Editing a nanobody against a Proteinivorax DUF3343 protein

The target is a DUF3343 domain-containing protein from Proteinivorax: MKKKLLITFPTTYDSIKAEEVLKQHDVSLRVRPVPREISSDCGLAIQCELDIEEQALRFLKENEVEVEGIHYI

The starting binder is a nanobody, numbered sequentially along its chain: QVQLVESGGGLVQPRGSLRLSCAASGFTSFIARMSWYRQAPGKEREMVSTIFWFTGRKNYSDSVKGRFTISRDNAKNTVYLHMNSLKPEDTAVYYCNAKIGNENPWGQGTQVTVSS

Structure prediction before any mutation:
Amino acid sequence: MKKKLLITFPTTYDSIKAEEVLKQHDVSLRVRPVPREISSDCGLAIQCELDIEEQALRFLKENEVEVEGIHYI
Amino acid sequence: QVQLVESGGGLVQPRGSLRLSCAASGFTSFIARMSWYRQAPGKEREMVSTIFWFTGRKNYSDSVKGRFTISRDNAKNTVYLHMNSLKPEDTAVYYCNAKIGNENPWGQGTQVTVSS
Repeated sequence: MKKKLLITFPTTYDSIKAEEVLKQHDVSLRVRPVPREISSDCGLAIQCELDIEEQALRFLKENEVEVEGIHYI
Repeated sequence: QVQLVESGGGLVQPRGSLRLSCAASGFTSFIARMSWYRQAPGKEREMVSTIFWFTGRKNYSDSVKGRFTISRDNAKNTVYLHMNSLKPEDTAVYYCNAKIGNENPWGQGTQVTVSS
């Protein structure tokens, strides 16, 4: 089964900004709670298709959205 | 196992300069940030500066702003602290800390002493 990309953020503000930025660029995504296997912190993550990784990260970086982690689930 | 190794500490005159280095190794996880902390005798450990790895955003404590510069070399997983205009109150053990994956490792520390 092909893995999905999961992006985690240092703050809720960054996660909300990330959702906005990625949607503006037509990236299909799902907002979900960070899995406990990845972090004990409560927070939101963005799940998207692995094949969009380079583009998604580029959009986030260009819009100064900070990223805390990148995981393949 | 994640390791952080600091170097570059030493004895320096007031208004002098030093550059600290911290190299991270032993991981495959994403580096979220690297930070410098310091602890003077009888005081609590305090944050000095942080660099966020993805954007390169930098933060400084008020006590060092304008005098210290944090930077990084992504290829070497290394963070630097360039300390200028050093004062006796900058005397401390300087510690490297990072958030790498789900771990928050600390280095062993490097002594910086500013004296006449």

None of these binders has been made or assayed; all structures and binding effects are predictions.

The first design carries R57D, in the binder's CDR2 loop, and it comes out far behind the starting sequence in the prediction. R57 donates a hydrogen bond to the backbone of target E64, whereas the variant has no reliably placed complex. Aspartate cannot donate that bond, and its negative charge is probably unwelcome near the target's acidic residues. The starting sequence remains the working design.

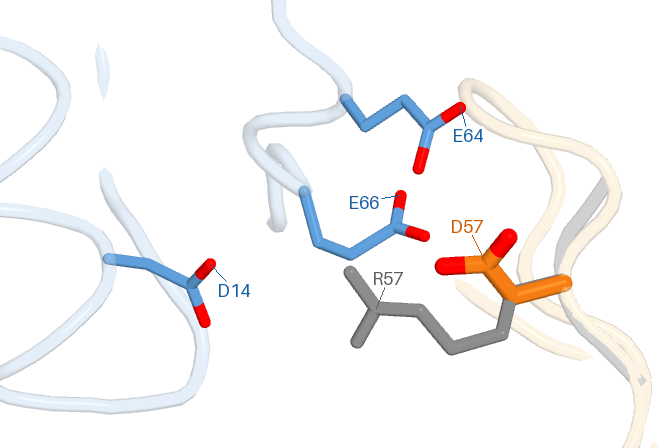
R57D is overlaid on the earlier pose near target D14, E64 and E66, with the old side chain gray, the new one orange and target residues blue. Dashes in these pictures mark polar contacts in a single prediction; some don't hold up in repeat predictions, and the text doesn't count them.

With F30I, in CDR1, predicted affinity is much lower. The binder's F30 lies against target V67, E68, G69 and I70, a stretch that runs into a strand. The isoleucine variant cannot be positioned with confidence, which suggests that a short, branched side chain is a poor substitute for the broad ring.

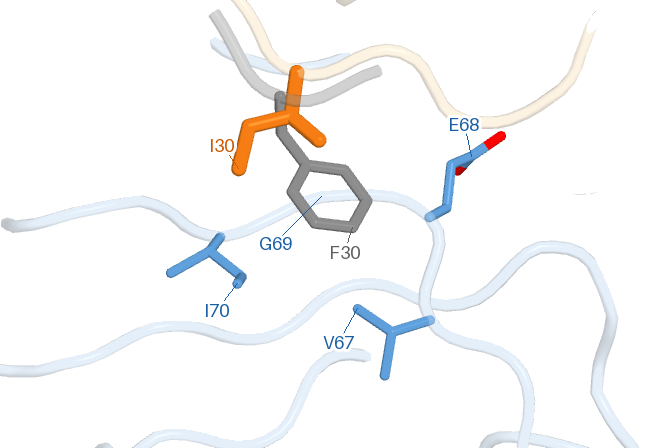
F30I is shown beside target V67, E68, G69 and I70.

F30L, at the same position, underperforms in silico. The setback is smaller than with isoleucine, but the placement is again uncertain. Leucine is hydrophobic too, so covering target V67 through I70 seems to depend on the size or flatness of phenylalanine as well. F30 stays.

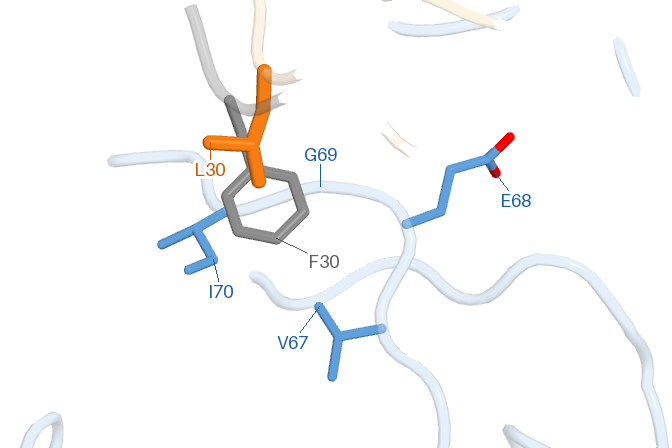
F30L appears against the target stretch from V67 to I70.

K99N, in CDR3, outperforms the working design in silico by a wide margin. Lysine rests against target E68, while asparagine hydrogen-bonds to that residue's backbone, and the binder shifts. Its R57 gains a salt bridge with target D14, its F52 meets target P10, and its F30 leaves target V67, E68 and G69 and picks up L57. A short amide may suit the strand better than a long, charged side chain, though the benefit could lie across the rearranged interface. K99N is carried forward.

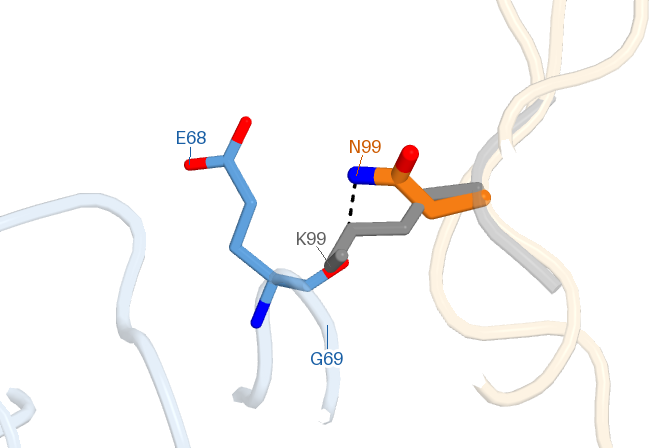
K99N is shown with target E68 and G69, the old binder overlaid on the new pose.

The next design makes the CDR1 edit R33K and falls far behind in the prediction. Binder R33 only grazes target E68, yet the lysine variant has no dependable binding arrangement. So light a contact does not explain the loss, but positive charge alone is evidently not enough here.

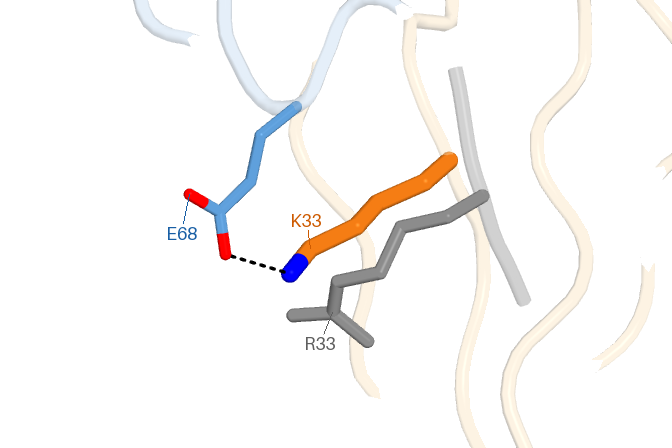
R33K is drawn next to target E68.

For F54M/T55N, in CDR2, predicted affinity is much lower. Methionine keeps the ring's contacts with target K61 and V67, reaches L57 and L60, and adds a backbone hydrogen bond to K61. Asparagine gives up threonine's side-chain hydrogen bond and packing with target E66 and bonds to the V65 backbone instead. Elsewhere, alongside some gains, binder N99 loses its bond to the target E68 backbone and binder N102 leaves target I70. The lost bonds may outweigh the added contacts, but neither edit can be blamed alone.

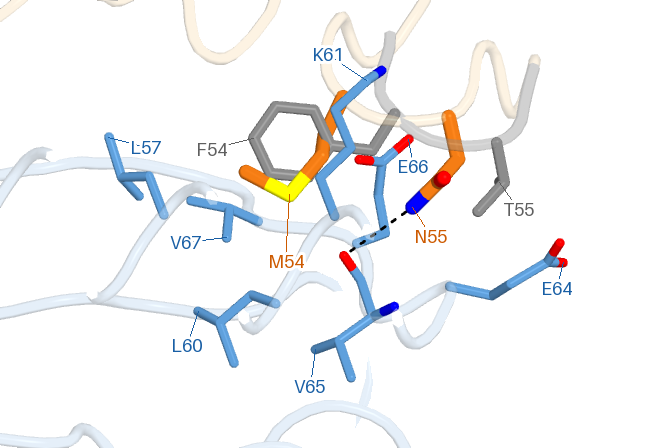
F54M/T55N is shown among target L57, L60, K61 and E64 through V67.

R57N/N99R underperforms heavily in silico. It removes both the arginine that pairs with target D14 and the asparagine that bonds to the target E68 backbone, and no trustworthy complex emerges. Either loss could be responsible, and an arginine in CDR3 apparently does not compensate for the one taken from CDR2.

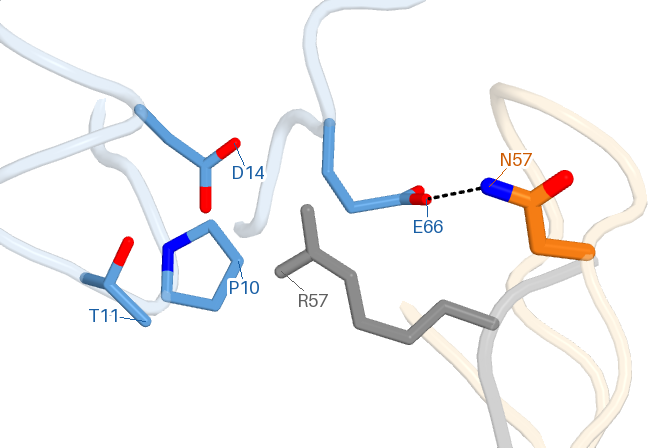
The R57N edit is shown near target P10, T11, D14 and E66.

R33D leaves predicted affinity far below that of the working design. The arginine's glancing contact with target E68 gives way to an uncertain placement. Repulsion between aspartate and E68 is plausible, but lysine also fares badly, so arginine's reach or its guanidinium group may be what counts.

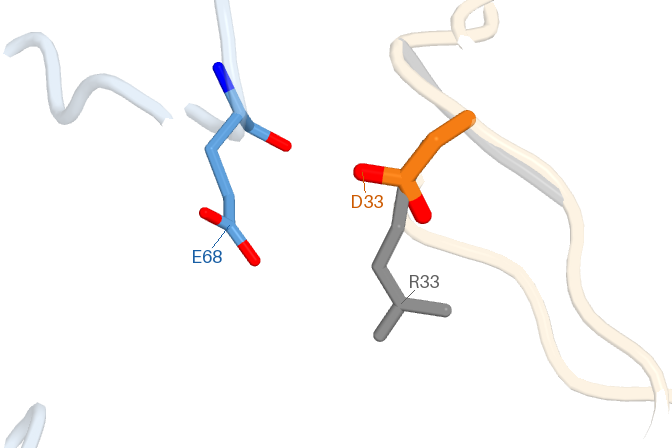
R33D is superimposed on the earlier pose beside target E68.

A design with N102L, in CDR3, comes out far behind in the prediction. N102 sits against target I70 and Y72, and the leucine variant finds no convincing fit. Although those neighbours have hydrophobic side chains, their strand also offers polar backbone groups, which may suit an amide better.

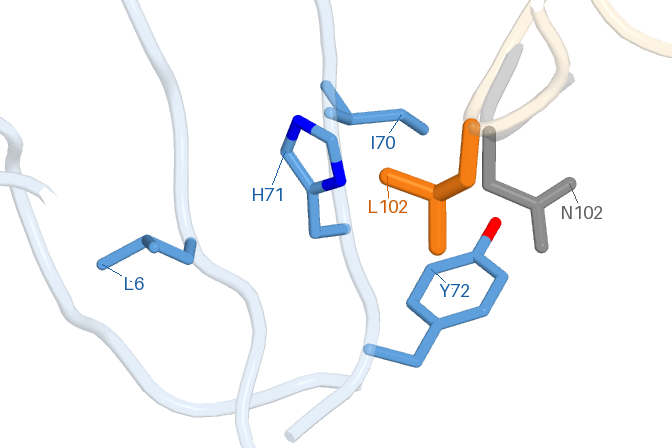
N102L is overlaid on the earlier pose with target L6, I70, H71 and Y72.

Predicted affinity also drops steeply with R57Q. Glutamine can donate hydrogen bonds, but it is shorter than arginine and neutral, so it cannot reproduce the salt bridge to target D14. The variant's own contacts are unresolved. Together with the other edits at binder position 57, this points to a need for a long, positive side chain.

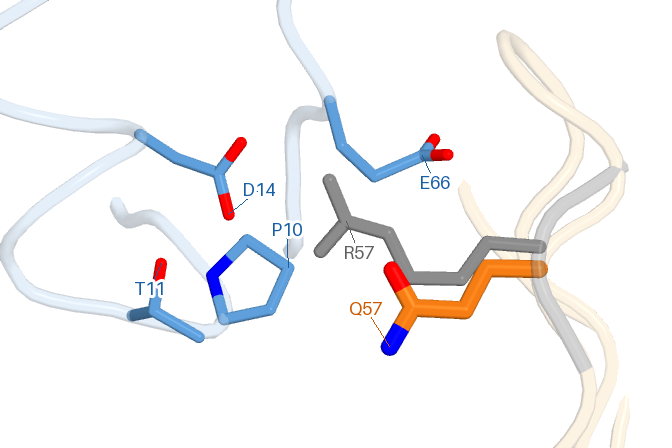
R57Q appears with target P10, T11, D14 and E66.

F52K/G101L changes CDR2 and CDR3 together and strongly underperforms in silico. In the working design, F52 contacts target P10 and E66, while G101 just brushes target I70. The variant cannot be placed reliably. Lysine may forfeit useful ring packing despite the acidic residues nearby, or leucine may crowd a loop that needs glycine.

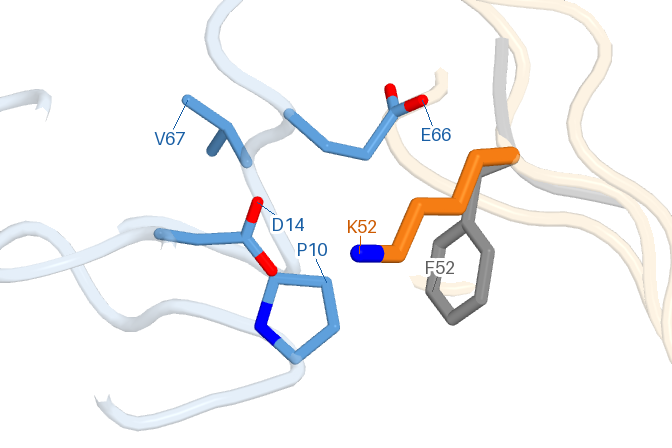
The F52K edit is laid over the earlier pose near target P10, D14, E66 and V67.

With F30G/G101S, the binder lands far behind in the prediction. Glycine removes the ring that lies against target L57 and I70, and serine adds a side chain close to I70. No clear binding geometry results. The earlier edits of F30 make the missing ring a likely cause, although the serine could contribute.

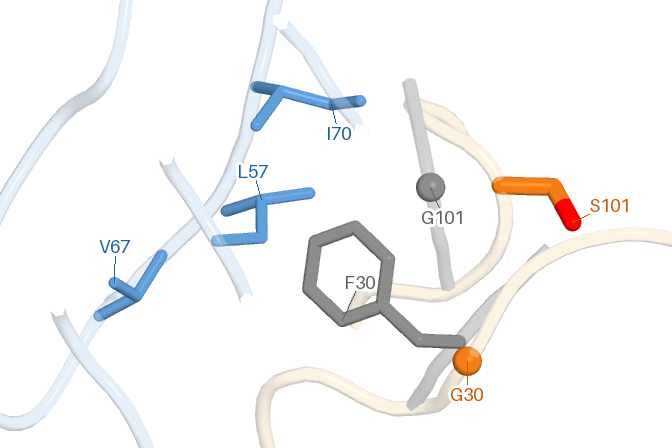
F30G/G101S is overlaid on the earlier pose beside target L57, V67 and I70.

F54L/E103L comes out ahead in the prediction. Leucine at binder position 54 keeps the contacts with target K61 and V67 and the backbone hydrogen bond to E66, and it also reaches L57 and L60 on the target helix. Binder A32 now meets target G69, F52 meets target E68, and the G56 backbone bonds to target E66, while N102 loses target I70. Position 103, in CDR3, has no lasting target contact before or after. A better fit against the helix is a reasonable explanation, but the edits are not tested separately. Both join K99N in the working design.

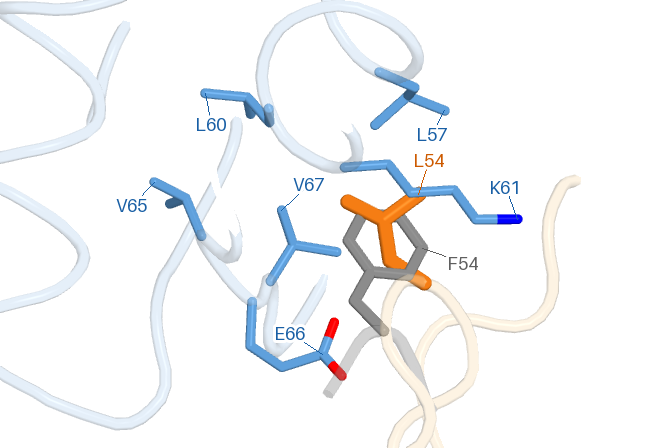
The F54L edit is shown among target L57, L60, K61, V65, E66 and V67.

F52Y gives higher predicted affinity than this new working design. Tyrosine preserves the ring's contacts with target P10, E66 and E68 and adds a hydrogen bond to E68. The gain probably comes from the hydroxyl, which supplies a polar partner without sacrificing any of that packing. The edit is kept.

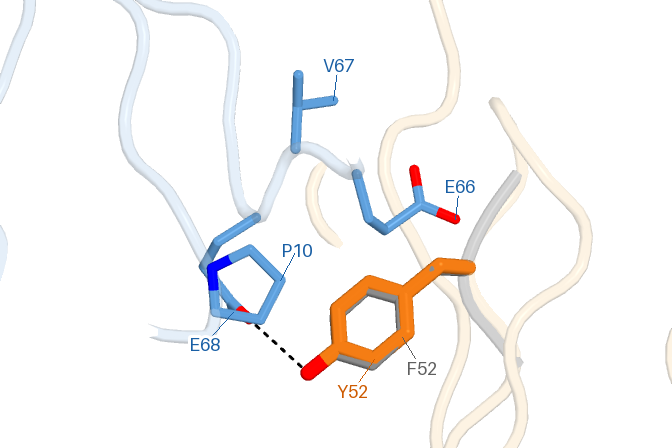
F52Y is drawn with target P10, E66, V67 and E68.

The CDR2 pair L54I/T55N underperforms in silico. Isoleucine loses target L57 and L60 on the helix and lies along loop residues E64 through V67, still touching K61. Asparagine loses threonine's contact with target E64 and its side-chain hydrogen bond to E66. Among other rearrangements, binder R57 gains a backbone bond to target E66, and binder N102 loses a bond to the target Y72 backbone. Both designs containing T55N fall behind, which casts suspicion on it, but each also changes position 54.

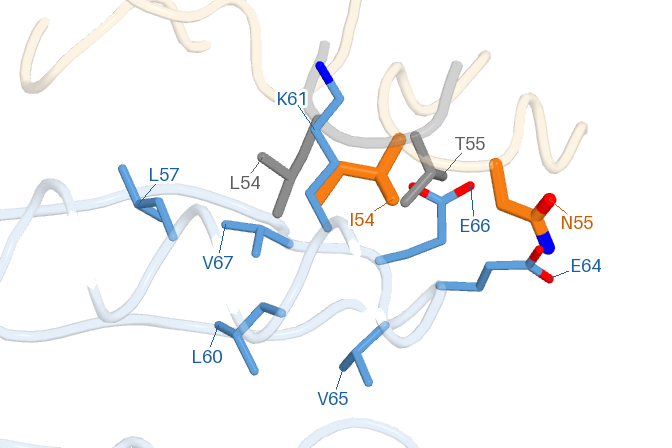
L54I/T55N appears beside target L57, L60, K61 and E64 through V67.

With Y52Q, predicted affinity is far lower. Tyrosine both lies against target P10, E66 and E68 and hydrogen-bonds to E68, whereas the glutamine variant has no well-defined placement. Since glutamine can also form hydrogen bonds, the aromatic ring seems to be the foundation of this contact, with the hydroxyl a useful addition.

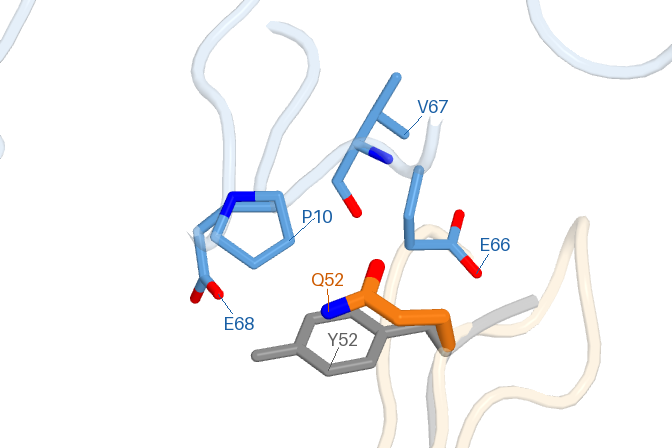
Y52Q is superimposed on the earlier pose near target P10, E66, V67 and E68.

F30Y/G101D trails the working design by a long way in the prediction. Binder F30 contacts target L57 and I70, and G101 skims target I70, H71 and Y72. The new contacts cannot be read with confidence. A hydroxyl may be unwelcome in the hydrophobic spot around F30, or aspartate may not fit where glycine approaches the strand.

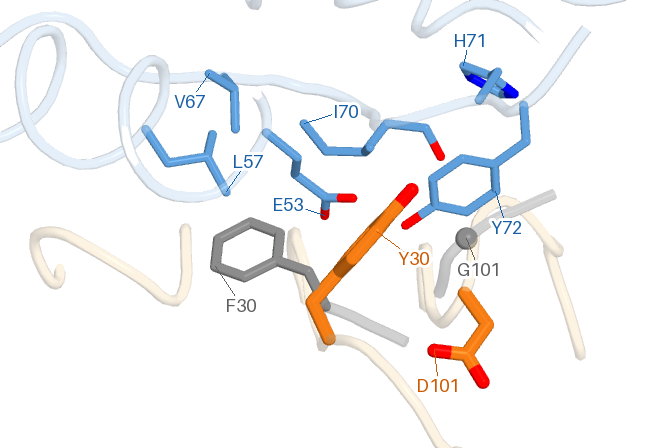
F30Y/G101D is overlaid on the earlier pose with target E53, L57, V67 and I70 through Y72.

A32V, in CDR1, underperforms sharply in silico. The binder's alanine rests on target G69, where the absence of a side chain allows a close approach. The valine variant yields no reliable complex, perhaps because its extra bulk holds the loop away from the strand. A32 is retained.

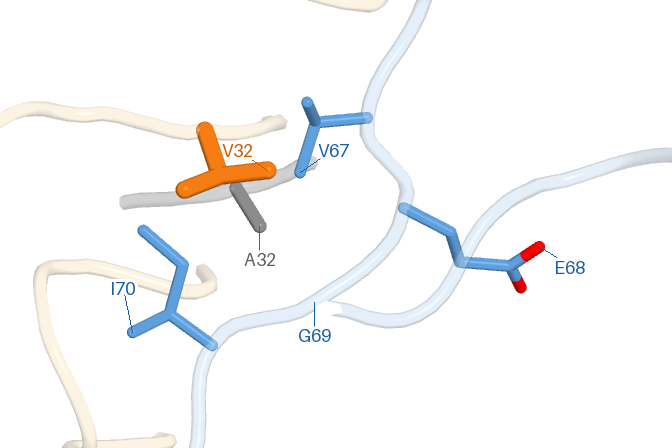
A32V is shown next to target V67, E68, G69 and I70.

The best design overall carries F52Y/F54L/K99N/E103L. Its predicted affinity is much higher than that of the starting nanobody, and its interface is modelled with confidence.

Its sequence is: QVQLVESGGGLVQPRGSLRLSCAASGFTSFIARMSWYRQAPGKEREMVSTIYWLTGRKNYSDSVKGRFTISRDNAKNTVYLHMNSLKPEDTAVYYCNANIGNLNPWGQGTQVTVSS

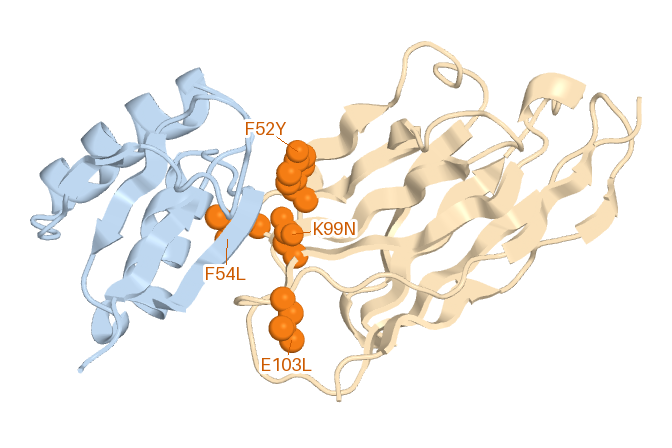
The whole final complex shows the target in pale blue, the binder in pale orange and the side chains that differ from the start as orange spheres.

Against this target, the predictions favor a binder that hydrogen-bonds along the loop and strand from E66 to Y72. Target E68 is central: it takes a short amide at binder position 99, which bonds to its backbone and side chain, a tyrosine at 52, whose ring also covers target P10, and an arginine at 33, which forms a salt bridge in the final model. Target E66 is held by the binder's backbone at 54 through 56 and by the T55 side chain. Binder R57 supplies a long, positive partner for target D14, and binder N102 an amide for the target Y72 backbone.

For hydrophobic contacts, the predictions favor specific shapes: phenylalanine at binder position 30 against target L57 and I70, a small alanine at 32 against target G69, and leucine at 54 against the helix, although that leucine is only seen together with E103L. They argue against removing the rings at 30 and 52, replacing the arginines at 33 and 57 even with similar residues, enlarging A32, or putting leucine at 102. Keeping binder T55 and G101 also looks prudent, though the evidence for both comes only from paired edits.